Side-chain swaps in a nanobody modelled against Gar1

An arginine on a short loop marks this site on Gar1, an H/ACA RNA-protein complex component from a Hadesarchaea archaeon. Beside it lie strands bearing aromatic and aliphatic side chains. All structures were predicted, and every verdict on binding rests on computed assessments of their interfaces, not on measurement.

Target: MREAARKPGGRMKRVGRLLHRTTRGLVARLEAPQKLGEPLLVRGKGEVGRIFDLFGPVSRPYALIRPRKGLGEEELASLLGKELYVEGGR

Starting nanobody: QVQLQESGGGLVQAGGSLRLSCAVSGIIFSDSYMYWYRQAPGKQRELVAIIITEDFIVYADSAKGRFTISRDNTKNTVYLQMDNLKPEDTAVYYCNAIFDFVSYWGQGTQVTVSS

Here is the predicted structure of the unmutated complex.
Amino acid sequence: MREAARKPGGRMKRVGRLLHRTTRGLVARLEAPQKLGEPLLVRGKGEVGRIFDLFGPVSRPYALIRPRKGLGEEELASLLGKELYVEGGR
Amino acid sequence: QVQLQESGGGLVQAGGSLRLSCAVSGIIFSDSYMYWYRQAPGKQRELVAIIITEDFIVYADSAKGRFTISRDNTKNTVYLQMDNLKPEDTAVYYCNAIFDFVSYWGQGTQVTVSS
């Protein structure tokens, strides 16, 4: 899978970490408020999914993440514990 | 057809307990994320608790230490045990399921806590 057109590091902001995989989704803990639909990226892998739902404390919410299409079960399992990024603006 | 049916609501004195149940059909229950919400008159609906797995549970601050969410995948049912109830817990309680990233809602069950 080719990375998205966005480059990691220069425009990427770390926002959290993947905690948990379920049969149909991923769960993360985030370090800052985020918005529904925000694409989430893993360094070296590009977009892995988008925020479907947010819950818990506003400043450090949990996110239920809808994985992007094309990620198999083995790839999803490999994402656990990875840091998550958003495309940062300036 | 997806159905969520809440039960177990009613009138209880302050300090008392109630156990809510939500029976779910029409989805693979073990693959669903289960939520309880409540809505008091004149207020916005608010999250009470989420159970993603038996080991991954999140509570709203208002519920911590008093309410316990649990699920029984053999009965396709999610529960909310509510202890030490207070008048401010009076609300319609709603069961909500997320399955394959689609949200399904029950019709709610009334909980009324008298002082």

Numbering runs sequentially along each chain and follows no antibody scheme. All swaps were in the binder, and each variant was built from and compared with the baseline, the best design up to that point.

Variant 1. With Tyr33→Ile/Thr53→Asp, predicted affinity increased. In CDR2, Asp53 formed a hydrogen bond to target His20, which threonine had only grazed. In CDR1, Ile33 kept the contact with target Leu64 but gave up tyrosine's hydrogen bond to Thr22, which binder Ile52 now touched. The new bond may have offset the lost one. Both swaps entered the baseline.

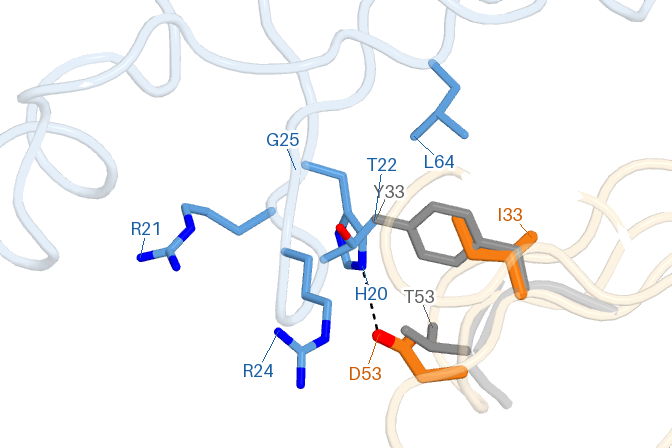
Tyr33→Ile/Thr53→Asp near target His20, Thr22 and Leu64, with old side chains gray, new ones orange and target residues blue. Dashes in these pictures mark polar contacts in a single prediction; only those that persist from model to model count as bonds in the text.

Variant 2. Ile33→Met/Phe56→Val/Phe101→Tyr came out far behind in the prediction, with no reliable pose. Binder Phe56 had covered target Leu19, His20, Val27 and Tyr62, while Phe101 in CDR3 had lain against Phe52, Arg24 and the stretch from Leu64 to Pro67. Altering both broad contacts together may have been too disruptive.

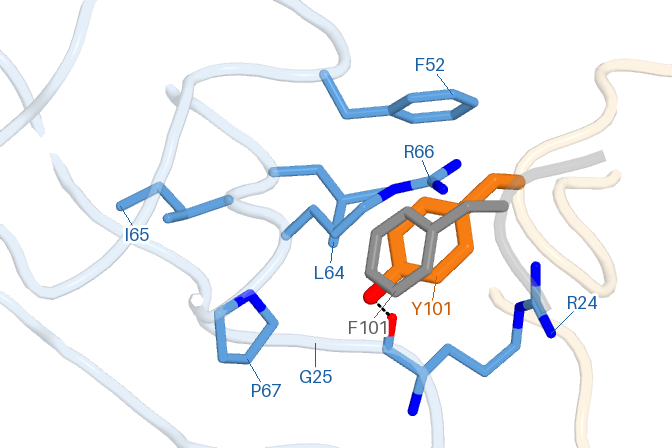
Phe101→Tyr beside target Arg24, Phe52 and Leu64 to Pro67.

Variant 3. Ile33→Ser/Val58→Ala was predicted to be very harmful, and the binder could not be placed with confidence. The old side chains had touched target Leu64 and Tyr62, respectively, and their smaller replacements probably offered too little nonpolar surface.

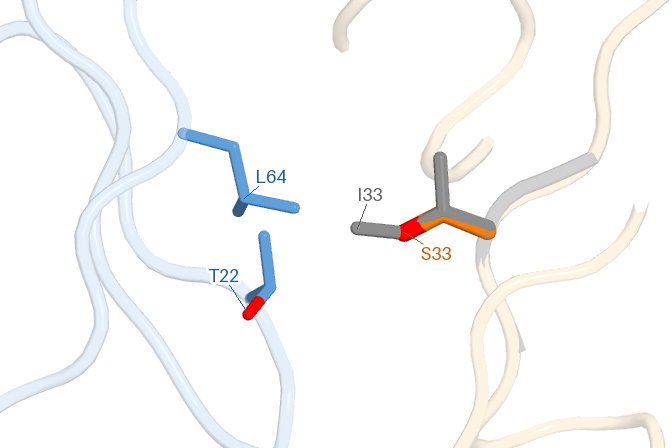
Ile33→Ser near target Thr22 and Leu64, with the variant superposed on the earlier pose.

Variant 4. Ile33→Leu/Phe56→Val was expected to reduce affinity sharply. Leu33 still reached target Leu64 and added Phe55, but Val56 kept only Tyr62, losing Leu19, His20 and Val27. The missing ring was the likelier cause.

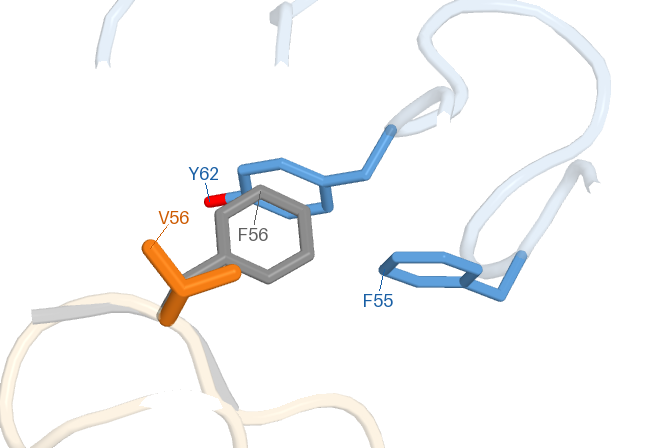
Phe56→Val near target Phe55 and Tyr62, with the old binder superposed on the new pose.

Variant 5. Predicted affinity fell steeply with Asp100→Gln/Phe101→Asp, and no dependable pose emerged. Binder Asp100 had touched only target Arg24, whereas Phe101 had occupied the largely nonpolar patch around Phe52 and Leu64. A short, charged side chain presumably suited that patch poorly, despite the nearby arginines.

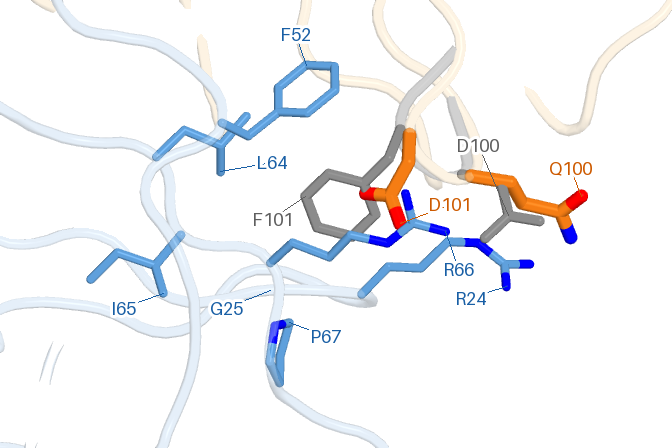
Asp100→Gln/Phe101→Asp near target Arg24, Phe52 and Leu64, with the variant superposed on the earlier pose.

Variant 6. Ile52→Pro/Phe99→Tyr was predicted to destabilize the complex greatly. Pro52 retained isoleucine's contacts with target Thr22 and Val27, and Tyr99 drew back from Arg24. These small changes did not explain so large a loss, although proline may have strained the CDR2 backbone.

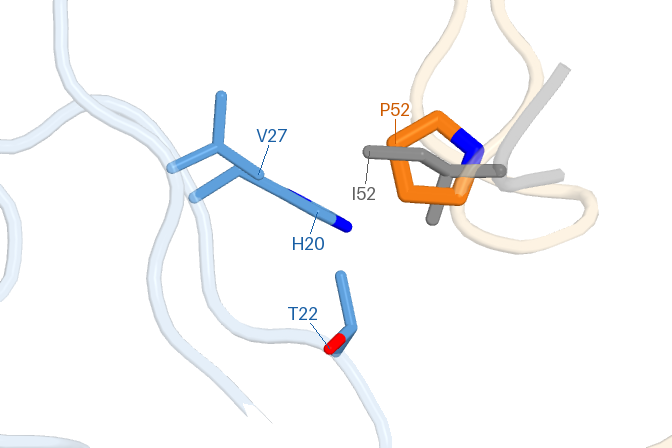
Ile52→Pro beside target His20, Thr22 and Val27.

Variant 7. Ile33→Tyr/Val58→Phe/Phe101→Trp came out ahead in the prediction. The restored Tyr33 hydrogen-bonded to target Thr22 and the Gly25 backbone. Phe58 reached target Phe55 and Gly56 as well as Tyr62, the only partner of valine. Trp101 occupied much the same patch as phenylalanine, trading target Arg24 for Gly25. Binder Asp31, Ile98 and Asp100 lost some packing, but the larger rings plausibly covered the site better. All three swaps were carried forward, their separate contributions unknown.

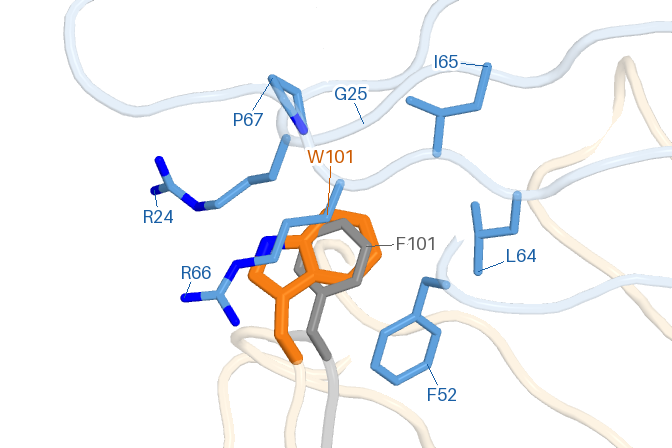
Phe101→Trp against target Gly25, Phe52 and Leu64 to Pro67.

Variant 8. Tyr33→Trp/Phe56→Ile/Ile98→Val was expected to reduce affinity greatly. Trp33 met target Phe52 and Leu64 but made neither of tyrosine's hydrogen bonds, and binder Trp101 lost its contact with Leu64, possibly through crowding. Ile56 kept target His20 while losing Val27, Phe55 and Tyr62. Val98 touched target Phe52 as isoleucine had, making it the least likely cause.

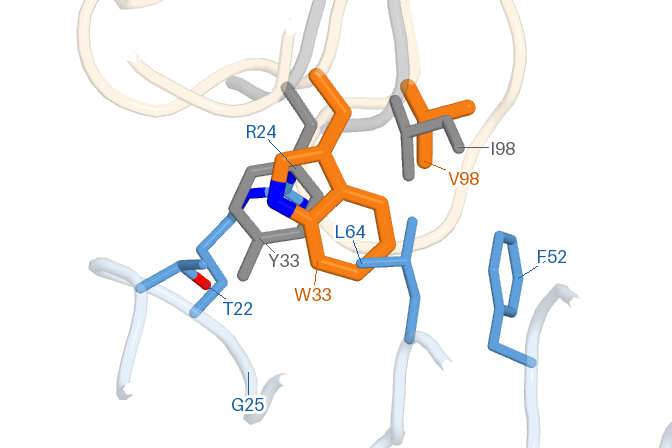
Tyr33→Trp/Ile98→Val near target Thr22, Phe52 and Leu64.

Variant 9. Tyr33→Phe/Ile52→Leu was predicted to be helpful. Without the hydroxyl, Phe33 made no hydrogen bonds, but it stayed against target Thr22 and Leu64 and gained Arg24. Leu52 added target Leu64 to the existing Thr22 contact, and binder Trp101 also reached Arg24. Nonpolar packing here seemed able to make up for the lost bonds. The pair joined the baseline.

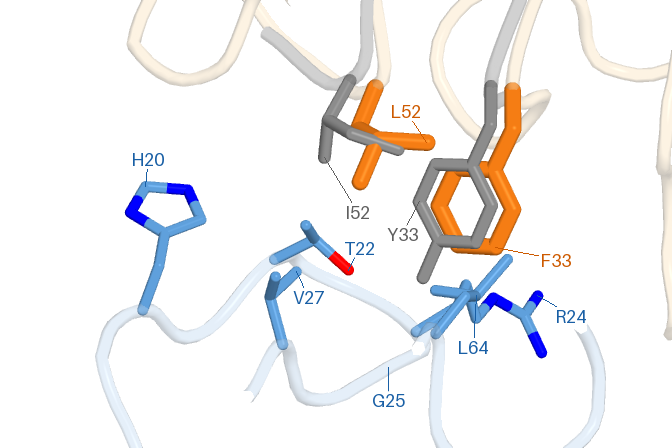
Tyr33→Phe/Ile52→Leu around target Thr22, Arg24 and Leu64.

Variant 10. Phe56→Leu/Phe58→His/Trp101→Phe was predicted to be severely destabilizing, leaving no credible pose. The two CDR2 rings had shared target Phe55 and Tyr62, and one lost its aromaticity while the other became more polar. Since Phe101 had served in earlier baselines, suspicion fell mainly on CDR2.

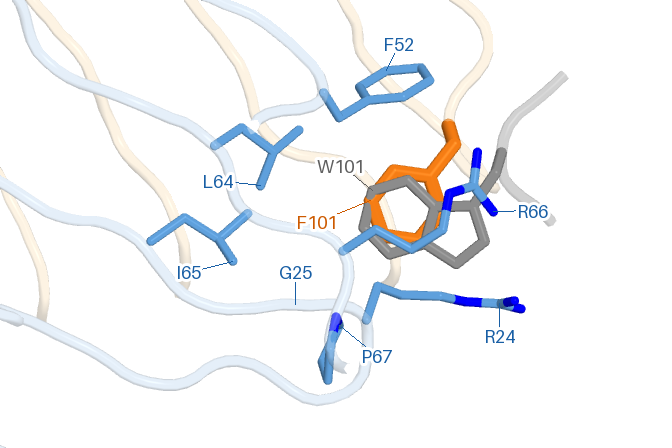
Trp101→Phe beside target Arg24, Phe52 and Leu64 to Pro67.

Variant 11. A large decrease in predicted affinity followed Asp53→Glu/Phe56→Thr/Ile98→Lys. The longer Glu53 hydrogen-bonded to target Thr23 instead of His20, and Thr56 kept only His20 of the ring's former partners. Lys98 still touched target Phe52, though it brought a charge to a nonpolar surface. The new hydrogen bonds apparently could not make up for these changes.

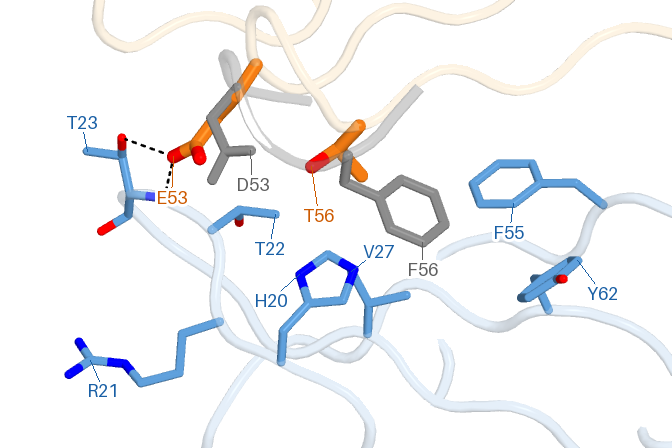
Asp53→Glu/Phe56→Thr near target His20, Thr23, Val27 and Tyr62.

Variant 12. Tyr35→Arg/Asp55→Glu/Phe58→Ser fell far behind in the prediction. Arg35 in CDR1 replaced tyrosine's hydrogen bond and packing against target Asp53 with a salt bridge, and Glu55 made fuller contact with target His20. However, Ser58 lost target Gly56 and Tyr62, keeping only Phe55. The added polar contacts probably counted for less than the lost ring surfaces.

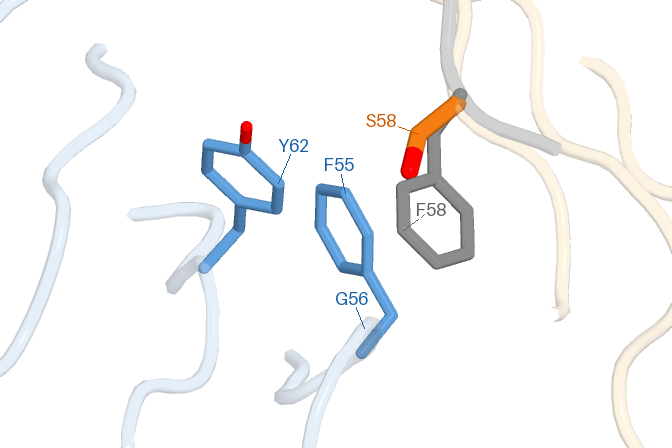
Phe58→Ser beside target Phe55, Gly56 and Tyr62.

Variant 13. Phe33→Ser/Asp53→Ser/Trp101→Phe was expected to reduce affinity markedly, and its pose was uncertain. The swaps removed a ring from target Thr22, Arg24 and Leu64, replaced the hydrogen-bond partner of His20 and shrank the CDR3 ring. Any of these could have contributed.

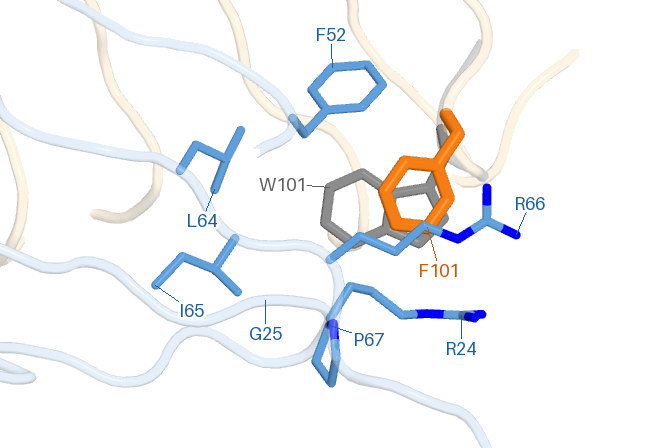
Trp101→Phe near target Phe52 and Leu64 to Pro67, with the variant superposed on the earlier pose.

Variant 14. Phe33→Trp/Phe56→Gln/Trp101→Glu was predicted to be highly harmful and gave no trustworthy model of the complex. Polar side chains replaced the rings that had covered target Val27 and Tyr62 on one side and Phe52 and Leu64 on the other, probably undermining both hydrophobic contacts.

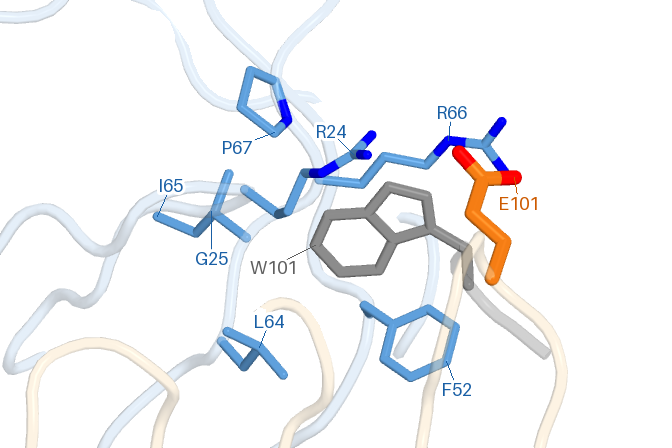
Trp101→Glu near target Arg24, Phe52 and Leu64, with the variant superposed on the earlier pose.

Variant 15. For Asp53→Gly/Phe56→Tyr, predicted affinity decreased sharply. Gly53 made no lasting contact, forfeiting the hydrogen bond to target His20 and the packing against Thr22. Tyr56 kept target His20, Val27 and Phe55 but lost Tyr62. Either the hydroxyl or the loss of aspartate could have been responsible.

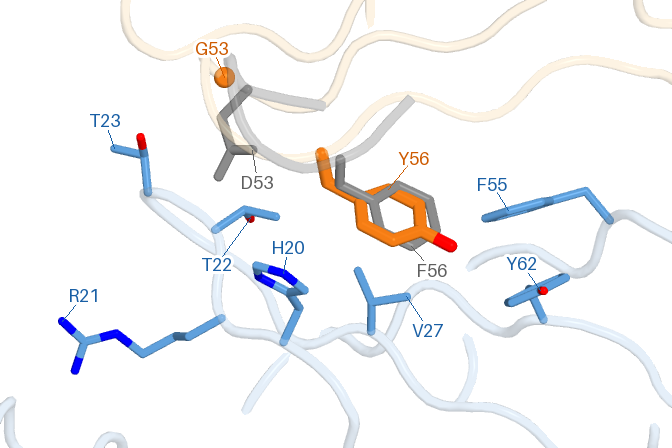
Asp53→Gly/Phe56→Tyr near target His20, Thr22, Val27, Phe55 and Tyr62.

Variant 16. Phe56→Ser/Trp101→Val was predicted to destabilize the complex heavily, and no pose could be assigned with confidence. Both replacements were probably too small to span what the rings had covered, target His20 to Tyr62 in the first case and Phe52 to Pro67 in the second.

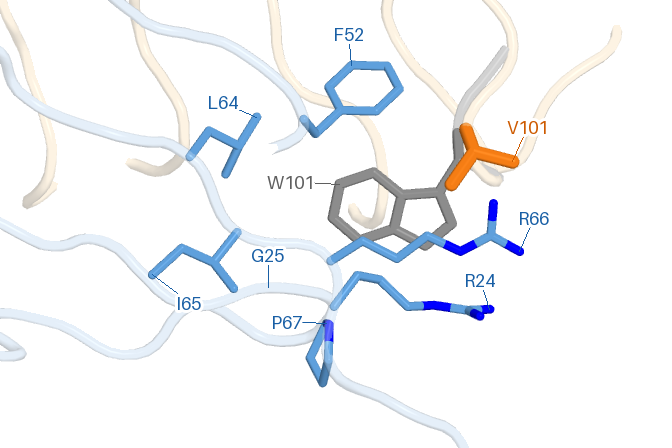
Trp101→Val near target Phe52 and Leu64 to Pro67, with the variant superposed on the earlier pose.

Variant 17. Phe33→Asn/Phe56→Ile finished far behind in the prediction, without a reliable placement. Asparagine put a polar amide where a ring had met target Leu64. Isoleucine, though hydrophobic, lacked the flat face that had lain against target Phe55 and Tyr62, so both swaps may have cost packing.

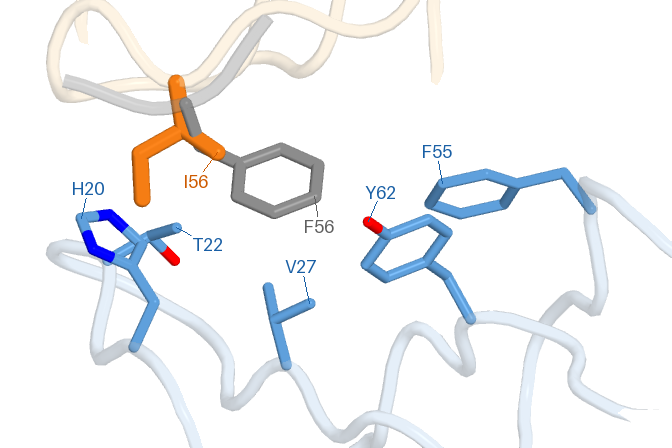
Phe56→Ile near target His20, Val27, Phe55 and Tyr62, with the variant superposed on the earlier pose.

Variant 18. Predicted affinity dropped greatly with Phe33→Met/Phe56→Val. Met33 kept target Leu64 but lost Thr22 and Arg24, and Val56 exchanged all the ring's partners for Thr22. The hydrogen bond from binder Asp53 to target His20 also disappeared, suggesting that CDR2 had shifted and that hydrophobicity alone was insufficient.

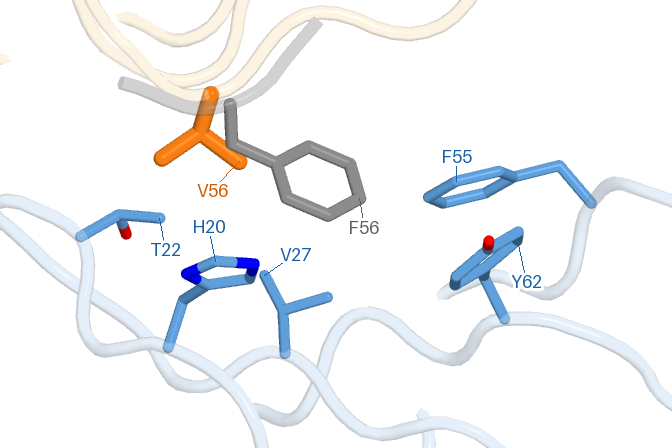
Phe56→Val near target His20, Thr22, Val27, Phe55 and Tyr62.

Variant 19. Asp31→Tyr/Asp53→Tyr/Asp55→Asn was expected to reduce affinity. Tyr31 in CDR1 touched target Thr23 but gave up the salt bridge to Arg24. Tyr53 kept target Thr22 without the bond to His20, and Asn55 lost a marginal His20 contact. The main rings were retained, which may explain why the loss was plain rather than severe.

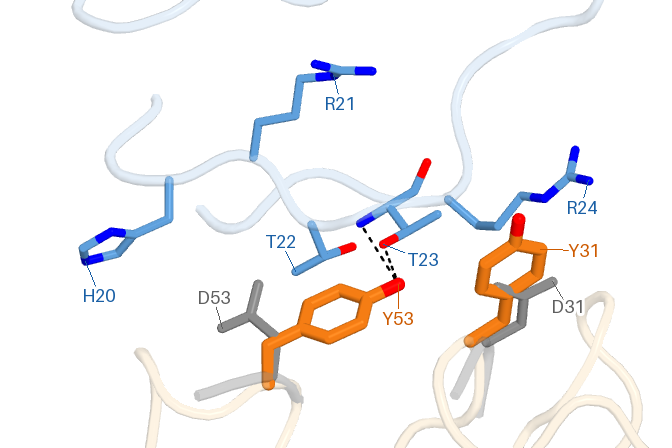
Asp31→Tyr/Asp53→Tyr near target His20, Thr22, Thr23 and Arg24.

Variant 9 was the best design overall. It differed from the start by Tyr33→Phe/Ile52→Leu/Thr53→Asp/Val58→Phe/Phe101→Trp and came out far ahead of it in the prediction, with a confidently modelled interface.

Final nanobody: QVQLQESGGGLVQAGGSLRLSCAVSGIIFSDSFMYWYRQAPGKQRELVAIILDEDFIFYADSAKGRFTISRDNTKNTVYLQMDNLKPEDTAVYYCNAIFDWVSYWGQGTQVTVSS

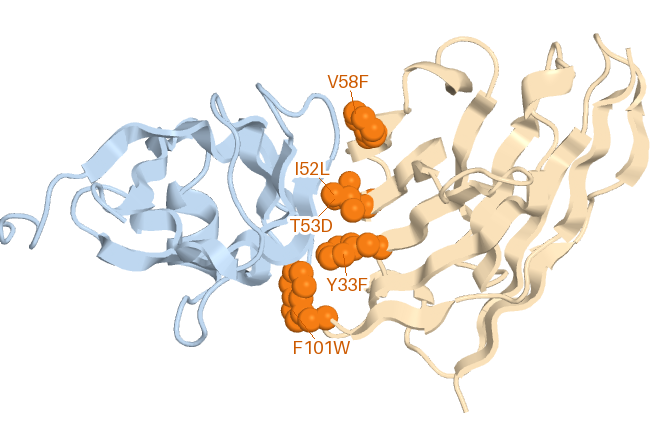
The final complex, with the target pale blue, the binder pale orange and side chains that differ from the start shown as orange spheres.

The predictions favored two groups of hydrophobic binder residues. In one, a large ring at 101, tryptophan in the best design, covered target Phe52 and Leu64 to Pro67, supported by binder Ile98, with Phe33 and Leu52 meeting target Thr22 and Leu64. In the other, binder Phe56 and Phe58 covered target His20, Val27, Phe55 and Tyr62, assisted by Ile50. Around these groups, the favored design paired binder Asp31 with target Arg24, binder Asp53 with target His20, and binder Tyr35 with target Asp53.

The predictions disfavored replacing Phe56, which accompanied a large loss every time, even with tyrosine. They also disfavored small or acidic residues at 101, small or polar ones at 58, and serine, asparagine or tryptophan at 33, where isoleucine, tyrosine and phenylalanine each appeared in an improved design. Because no swap was made alone, these preferences remain inferences from combinations.